# Fitting a minibinder to a Deinococcus YceI family protein

The surface this binder covers, on a YceI family protein from Deinococcus, combines an isoleucine-rich loop and its flanking strands, a helical stretch bearing arginine and histidine, and a loop carrying tyrosine and alanine. All structures and outcomes here come from computation, and none has been checked by experiment.

Target sequence: MNTRVGSWMLGGLFLLSSLASAAPYKASGGQAAFDYRVIIIPVHGETAQVSAALEINPDDLASVGGTLKVNVASLKTGNSLRDEHMRGALGAAQFPDAVFTLTSVQGLGSLPEGQPVSSTVTGQFSLRGVSKTLNAPVKLTRQGNTIAVATQFKFNPHDFGVDYAGGASSIAVGVSFRLATP

Starting binder, 67 residues: MSEEERQELKEKLRILLRSLKKAEREYAADPGNKSLKWLIEQILMYMAEVMAEMLEEDIIEVFEEVQ

The two are predicted to dock like this:
């Protein structure tokens, strides 16, 4: 009787029918920091108000998407007058978040368990209501249902309309956060 | 304090004092300019930090140099 052959074929179909799909990955906190110069004056700022809502299939990264936000209205530099001026320069009353909208992850088909990997992400970076394409290096570590993310990049604040007297044309940024899926 | 550290602090103060004089001149010509006011305030704060680490004789020397 061919019922067992049918079961064997259905067993094979179970393997073929395990189509991976993207899942929601979220972060409700993290760390963002910047280093900047006004003339020779070092300025360092930090916030823990990092959030992300991404759609990721760690076994097939071709369809990643979603957003990362850093609340720039909450940045602290260790000086409240500087914090107030910085919020004004960033337009934080109208644009309280710097927003990165993920478009792609280069050259990485899947995310192996436990192994840190480096890649480049591409997306739209919005600051002060101005959006530009950003390619940023990332380091990713998958552990079960979590993904630890770290990135460091530089950009020119003048490209976003942040033009202070004496302000440098380069700002160094570091962002780290941990994504989790239910 | 090493001689290298003394010279580094003196050079920082020279740069800040020259930048302060320039920014004050520009602000006098444009007294509503919030960016210049903020710059002057940042320079003054950082100068105080630098001078707090300096020998008094080195501070006097720099102020006499830059005038």
């Amino acid at each position: 009787m061919n019922t067992r052959v049918g079961s064997w074929m259905l067993g094979g179909l179970f393997l073929l029918s395990s189509l991976a799909s993207a899942a929601p990955y979220k972060a409700s906190g993290g760390q963002a920091a910047f280093d900047y110069r006004v003339i020779i004056i070092p300025v360092h700022g930090e916030t823990a108000q990092v959030s992300a809502a991404l759609e990721i299939n760690p076994d097939d990264l071709a369809s990643v998407g979603g957003t990362l936000k850093v609340n720039v209205a909450s940045l602290k530099t260790g000086n409240s007058l500087r914090d107030e001026h910085m919020r004004g320069a960033l337009g934080a009353a109208q644009f309280p978040d710097a927003v990165f909208t993920l478009t792609s992850v280069q050259g990485l088909g899947s995310l192996p368990e436990g192994q840190p990997v480096s890649s480049t992400v591409t997306g739209q970076f919005s600051l002060r209501g101005v959006s530009k394409t950003l390619n940023a290096p990332v380091k990713l570590t998958r552990q079960g249902n979590t993904i630890a993310v770290a990135t460091q990049f530089k950009f020119n604040p003048h490209d976003f309309g942040v033009d202070y007297a004496g302000g440098a044309s380069s700002i160094a940024v570091g962002v780290s956060f941990r994504l989790a899926t239910p | 304090m090493s001689e290298e550290e003394r010279q580094e602090l003196k050079e920082k103060l020279r740069i800040l004092l020259r930048s302060l004089k320039k920014a004050e001149r520009e602000y006098a010509a444009d007294p509503g300019n919030k960016s210049l006011k903020w710059l002057i305030e940042q320079i003054l704060m950082y100068m105080a930090e630098v001078m707090a680490e300096m020998l008094e004789e080195d501070i006097i020397e720099v102020f006499e140099e830059v005038q």

Each round makes substitutions in the parent, the best design so far, and is judged against it.

## Round 1: Ile15 to Met, Leu16 to Tyr, Leu39 to Glu

Q: Binder Ile15 and Leu16 rest against target Ile40, with Leu16 also reaching Ile41, while binder Leu39 meets target Ile39 and Ala165. What follows from Met15, Tyr16 and Glu39?

A: The variant is a far poorer predicted binder and cannot be placed reliably. Burying a charge among nonpolar residues may be costly, though any of the substitutions could be responsible.

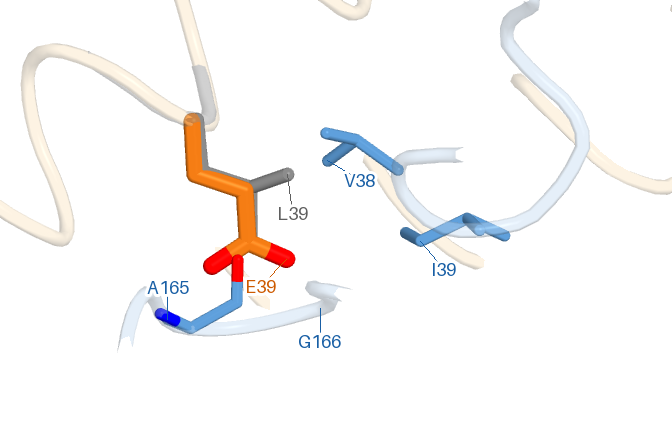
Leu39 to Glu, overlaid on the parent's pose near target Ile39 and Ala165, with the old side chain gray, the new one orange and target residues blue. Throughout, dashed lines are the polar contacts of just the one model drawn; the discussion ignores those that don't recur across predictions.

## Round 2: Ile15 to Lys, Ser19 to Asn, Glu41 to Arg

Q: Binder Ile15 touches target Ile40, Ser19 grazes Ile39, and Glu41 brushes Leu81 and His85. How do Lys15, Asn19 and Arg41 fare?

A: The modelled interaction gets weaker, and the binding position becomes uncertain. Lysine may suit the greasy loop poorly, but its effect is not isolated.

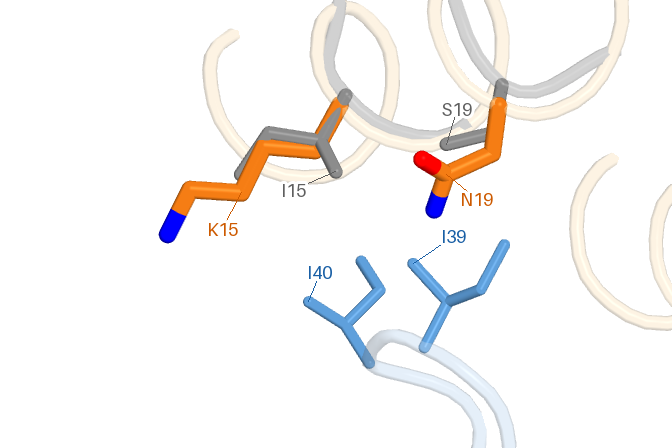
Ile15 to Lys and Ser19 to Asn, overlaid on the parent's pose beside target Ile39 and Ile40.

## Round 3: Ile15 to Val, Leu16 to Val, Ser19 to Pro

Q: These first-helix binder residues face the target's Ile39, Ile40 and Ile41. What do two valines and a proline do?

A: The design is much less likely to bind, by the model, and has no dependable pose. Valines may fall short of the loop, and proline may distort the helix.

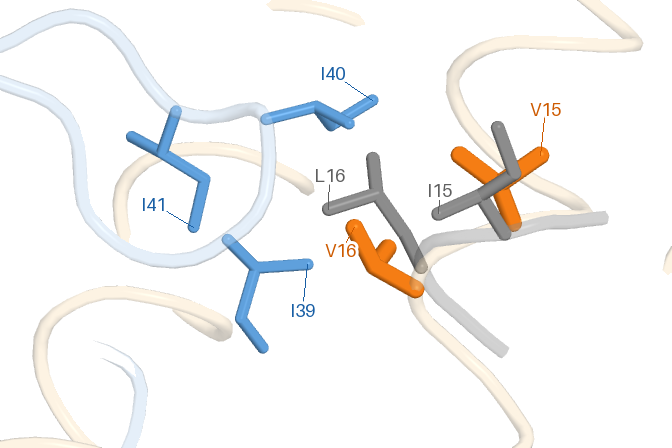
Leu16 to Val and Ile15 to Val beside target Ile39, Ile40 and Ile41.

## Round 4: Ser19 to Gly

Q: Binder Ser19 only skims target Ile39. What happens with glycine there?

A: This is a poorer predicted binder, with no trustworthy placement. So faint a contact hardly explains that; glycine's flexibility may loosen the helix.

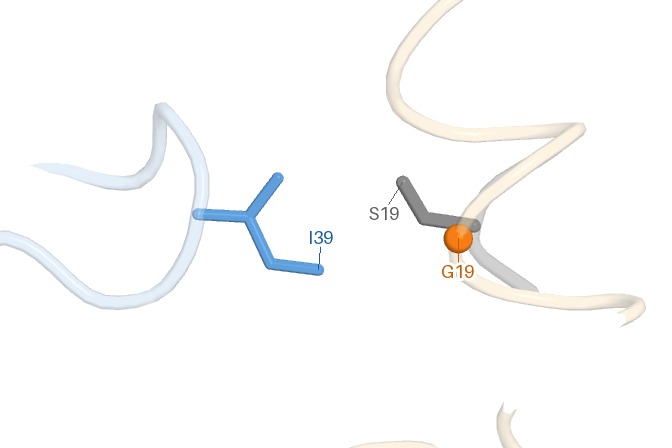
Ser19 to Gly near target Ile39.

## Round 5: Leu36 to Phe

Q: Binder Leu36, in the second helix, lies just within reach of target Ala165. What does phenylalanine change?

A: The modelled interaction gets stronger, and this variant becomes the parent. Phe36 settles against Ala165, probably because its broad ring covers the small side chain better. Binder Trp38 gains target Gly88 and Ala89 but loses Val38, and binder Glu41 replaces it in hydrogen bonding to target His85. Binder Leu39 loses contact with target Ile39.

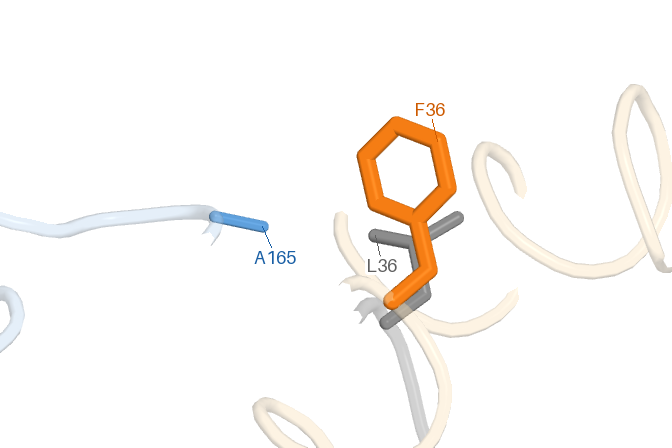
Leu36 to Phe beside target Ala165.

## Round 6: Lys12 to Gln, Leu16 to Arg, Phe36 to Met

Q: Binder Lys12 and Leu16 lean on the target's isoleucine loop, and Phe36 on Ala165. What is the effect of Gln12, Arg16 and Met36?

A: By the model, binding is far less likely, and no clear pose emerges. A charged arginine against isoleucines is one plausible cause; losing the ring is another.

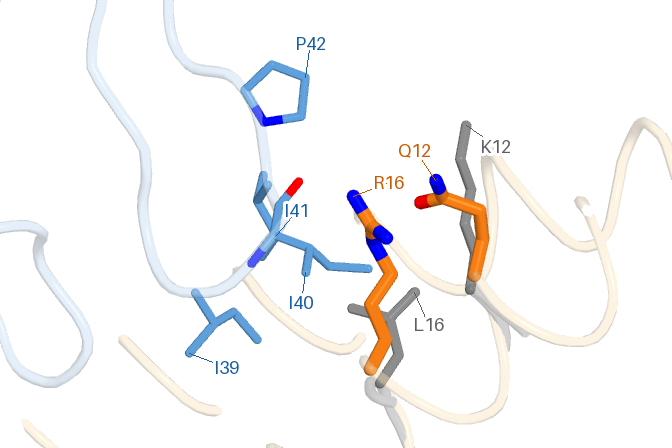
Leu16 to Arg and Lys12 to Gln, overlaid on the parent's pose near target Ile40 and Ile41.

## Round 7: Ser19 to Pro

Q: Binder Ser19 has only glancing contact with target Ile39. How does proline fare alone?

A: It gives a much poorer predicted binder whose position is unresolved. Proline lacks the backbone hydrogen that a helix uses, so, as with glycine, a disturbed helix is the likely reason. It could account for round 3 without the valines.

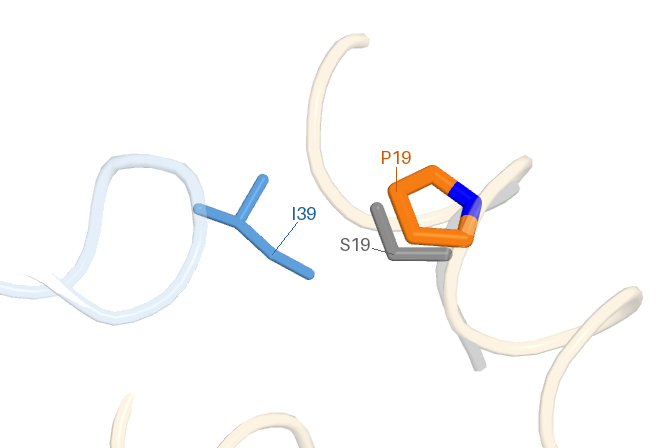
Ser19 to Pro near target Ile39.

## Round 8: Glu24 to Gln, Gln42 to Gly, Phe63 to Tyr

Q: Binder Gln42 hydrogen bonds to target Arg82 and His85 and touches Tyr164, while Glu24 and Phe63 make no lasting target contact. What comes of Gln24, Gly42 and Tyr63?

A: The modelled interaction is about unchanged, and the parent stays. Gly42 merely grazes target Ile41, and the other two remain off the interface. The glutamine's hydrogen bonds seem to add little, unless the other substitutions compensate.

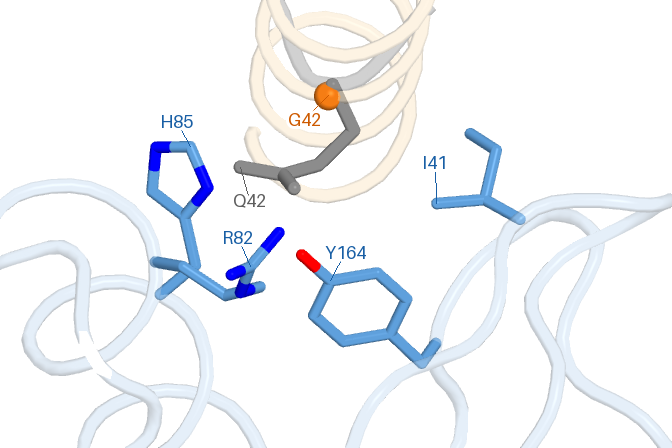
Gln42 to Gly among target Ile41, Arg82, His85 and Tyr164.

## Round 9: Phe36 to Leu, Leu39 to Phe, Tyr46 to Trp

Q: Binder Phe36 and Leu39 cover target Ala165, and Tyr46 lies against Ile41 and Pro42. What about Leu36, Phe39 and Trp46?

A: The modelled interaction becomes far weaker, with no settled pose. Round 5's gain is undone, and the larger side chains at 39 and 46 may crowd the interface.

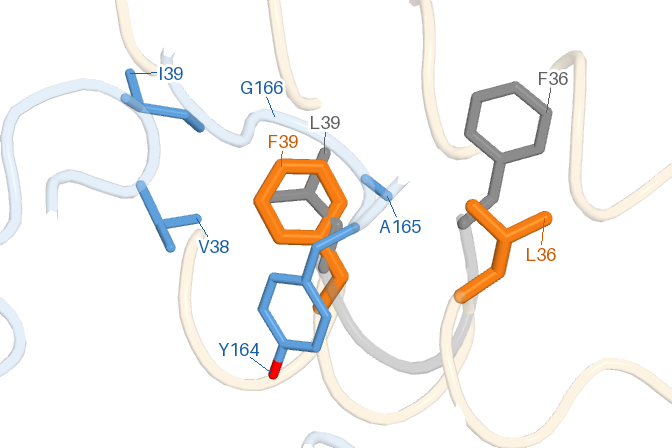
Leu39 to Phe and Phe36 to Leu near target Ile39, Tyr164 and Ala165.

## Round 10: Tyr46 to Trp

Q: Binder Tyr46 contacts target Ile41 and Pro42. What does tryptophan do by itself?

A: The variant is far less likely to bind, by the model, and cannot be positioned with confidence. The double ring may be too bulky for this strand, which could also explain round 9.

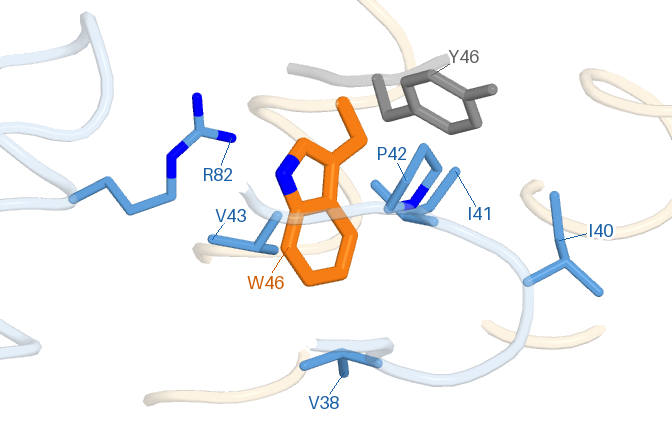
Tyr46 to Trp near target Ile41, Pro42 and Arg82.

## Round 11: Leu39 to Val

Q: Binder Leu39 sits against target Ala165. How does valine compare?

A: Valine makes a far poorer predicted binder, again without a reliable pose. It is shorter and branches next to the backbone, which may spoil both the fit and the helix.

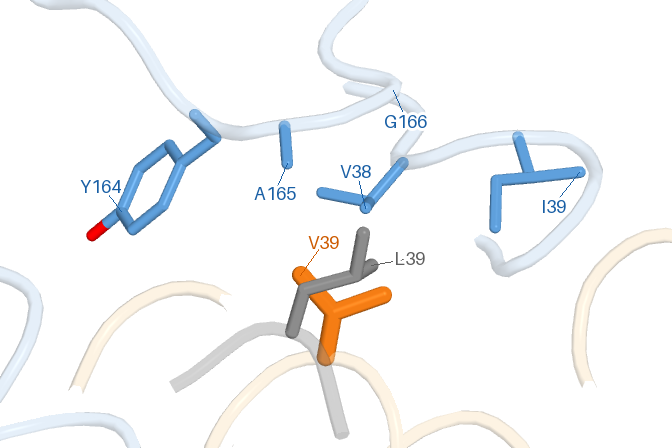
Leu39 to Val near target Ile39, Tyr164 and Ala165.

## Round 12: Glu41 to Asp, Met45 to Leu, Glu64 to Ala

Q: Binder Glu41 touches target Leu81 and hydrogen bonds to His85, Met45 meets Asn79 and Leu81, and Glu64 has no regular target contact. What results from Asp41, Leu45 and Ala64?

A: The design is a better predicted binder, and all three are carried forward. Asp41 keeps the same contacts, Leu45 touches its neighbours more lightly, and Ala64 stays off the interface. The contacts do not explain the gain, and no single substitution can be credited.

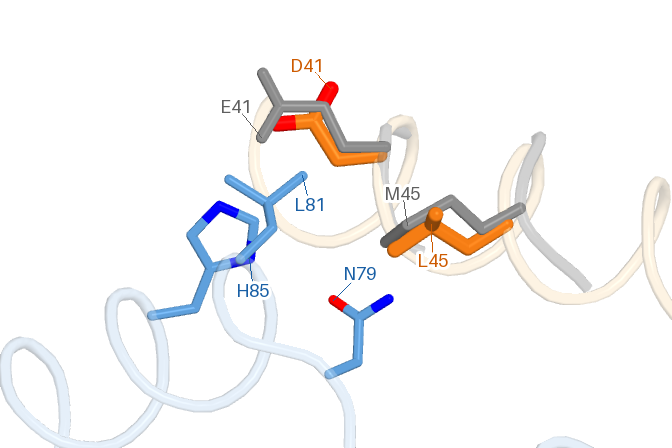
Glu41 to Asp and Met45 to Leu beside target Asn79, Leu81 and His85.

## Round 13: Glu49 to Leu

Q: Binder Glu49 makes slight contact with target Arg82. What does leucine bring?

A: The modelled interaction gets weaker. Leu49 has no persistent target contact, and binder Gln42 loses its hydrogen bond to target His85. The glutamate may have offered a useful attraction to the positive arginine.

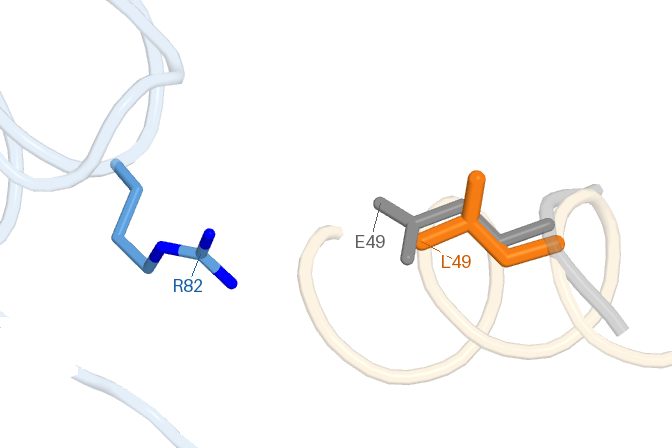
Glu49 to Leu near target Arg82.

## Round 14: Phe36 to Arg, Leu39 to Ile, Gln42 to Phe

Q: Binder Phe36 and Leu39 touch target Ala165, while Gln42 hydrogen bonds to Arg82 and His85 and meets Tyr164. How do Arg36, Ile39 and Phe42 fare?

A: Binding is much less likely, by the model. Binder Ile39 still touches Ala165 and Phe42 contacts target Val38, Arg82, His85 and Tyr164, but Arg36 leaves the target and binder Ser35 loses its hydrogen bond to Ala165's backbone. A looser hold on that loop may be the cause, though the substitutions cannot be separated.

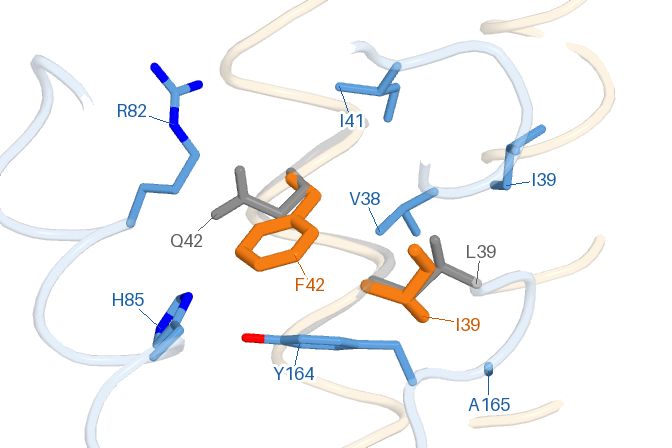
Gln42 to Phe and Leu39 to Ile among target Val38, Arg82, His85, Tyr164 and Ala165.

## Round 15: Gln42 to Leu

Q: Binder Gln42 lies against target Arg82 and Tyr164, hydrogen bonding to Arg82 and His85. What happens with leucine?

A: The result is a better predicted binder and the new parent. Leu42 nestles among target Val38, Ile41, Val43, Arg82 and Tyr164, and binder Ile43 gains contact with target Ile41. Filling this largely nonpolar pocket apparently outweighs the lost hydrogen bonds, consistent with round 8.

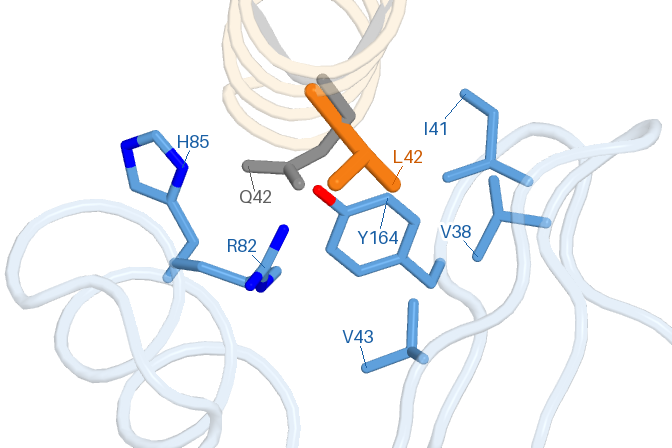
Gln42 to Leu among target Val38, Ile41, Val43, Arg82 and Tyr164.

## Round 16: Leu39 to Ile

Q: Binder Leu39 rests on target Ala165. What does its isomer do alone?

A: The modelled interaction gets weaker, so leucine stays. The isoleucine touches target Tyr164 and Ala165, and binder Ser19 now meets target Ile39, but binder Ser35 loses its hydrogen bond to Ala165's backbone, as in round 14. Like valine, isoleucine branches near the backbone and may shift the helix against this loop.

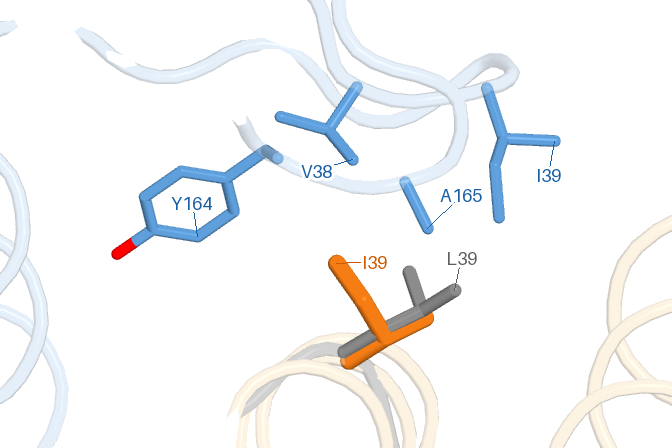
Leu39 to Ile near target Ile39, Tyr164 and Ala165.

## What this target wants from a binder

The best design comes from round 15 and carries Leu36 to Phe, Glu41 to Asp, Gln42 to Leu, Met45 to Leu and Glu64 to Ala. It is a far better predicted binder than the start, with a confidently modelled interface.

Final binder: MSEEERQELKEKLRILLRSLKKAEREYAADPGNKSFKWLIDLILLYMAEVMAEMLEEDIIEVFAEVQ

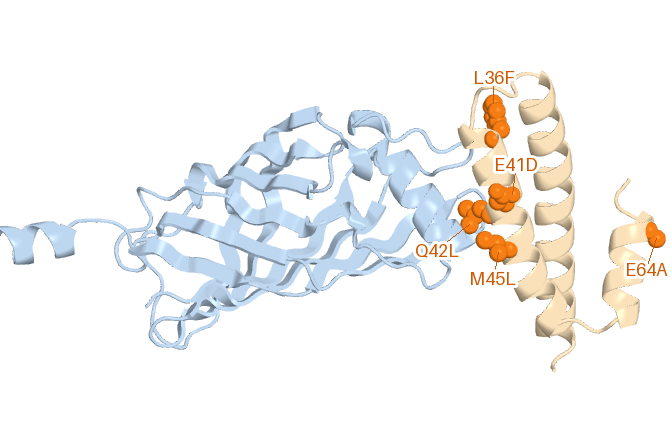
The final complex, with the target pale blue, the binder pale orange and side chains that differ from the start as orange spheres.

The predictions favor nonpolar cover for the target's Ile39 to Pro42 stretch, supplied by binder Ile15, Leu16, Ile43, Tyr46 and probably the aliphatic stem of Lys12. They favor leucine at binder position 42, in the pocket beside target Val38 and Tyr164, and Phe36 and Leu39 over target Ala165, with binder Ser35 hydrogen bonding to that loop's backbone.

Along the target's helical stretch, the favored design sets Trp38 against His85, Gly88 and Ala89, Asp41 against Leu81 and His85, Leu45 by Asn79, and an acidic Glu49 near Arg82.

In the binder, the predictions argue against glycine or proline at 19, valine or isoleucine at 39, tryptophan at 46 and leucine at 49. New charges facing the isoleucine loop or Ala165 also look unfavorable, although these appear only alongside other substitutions.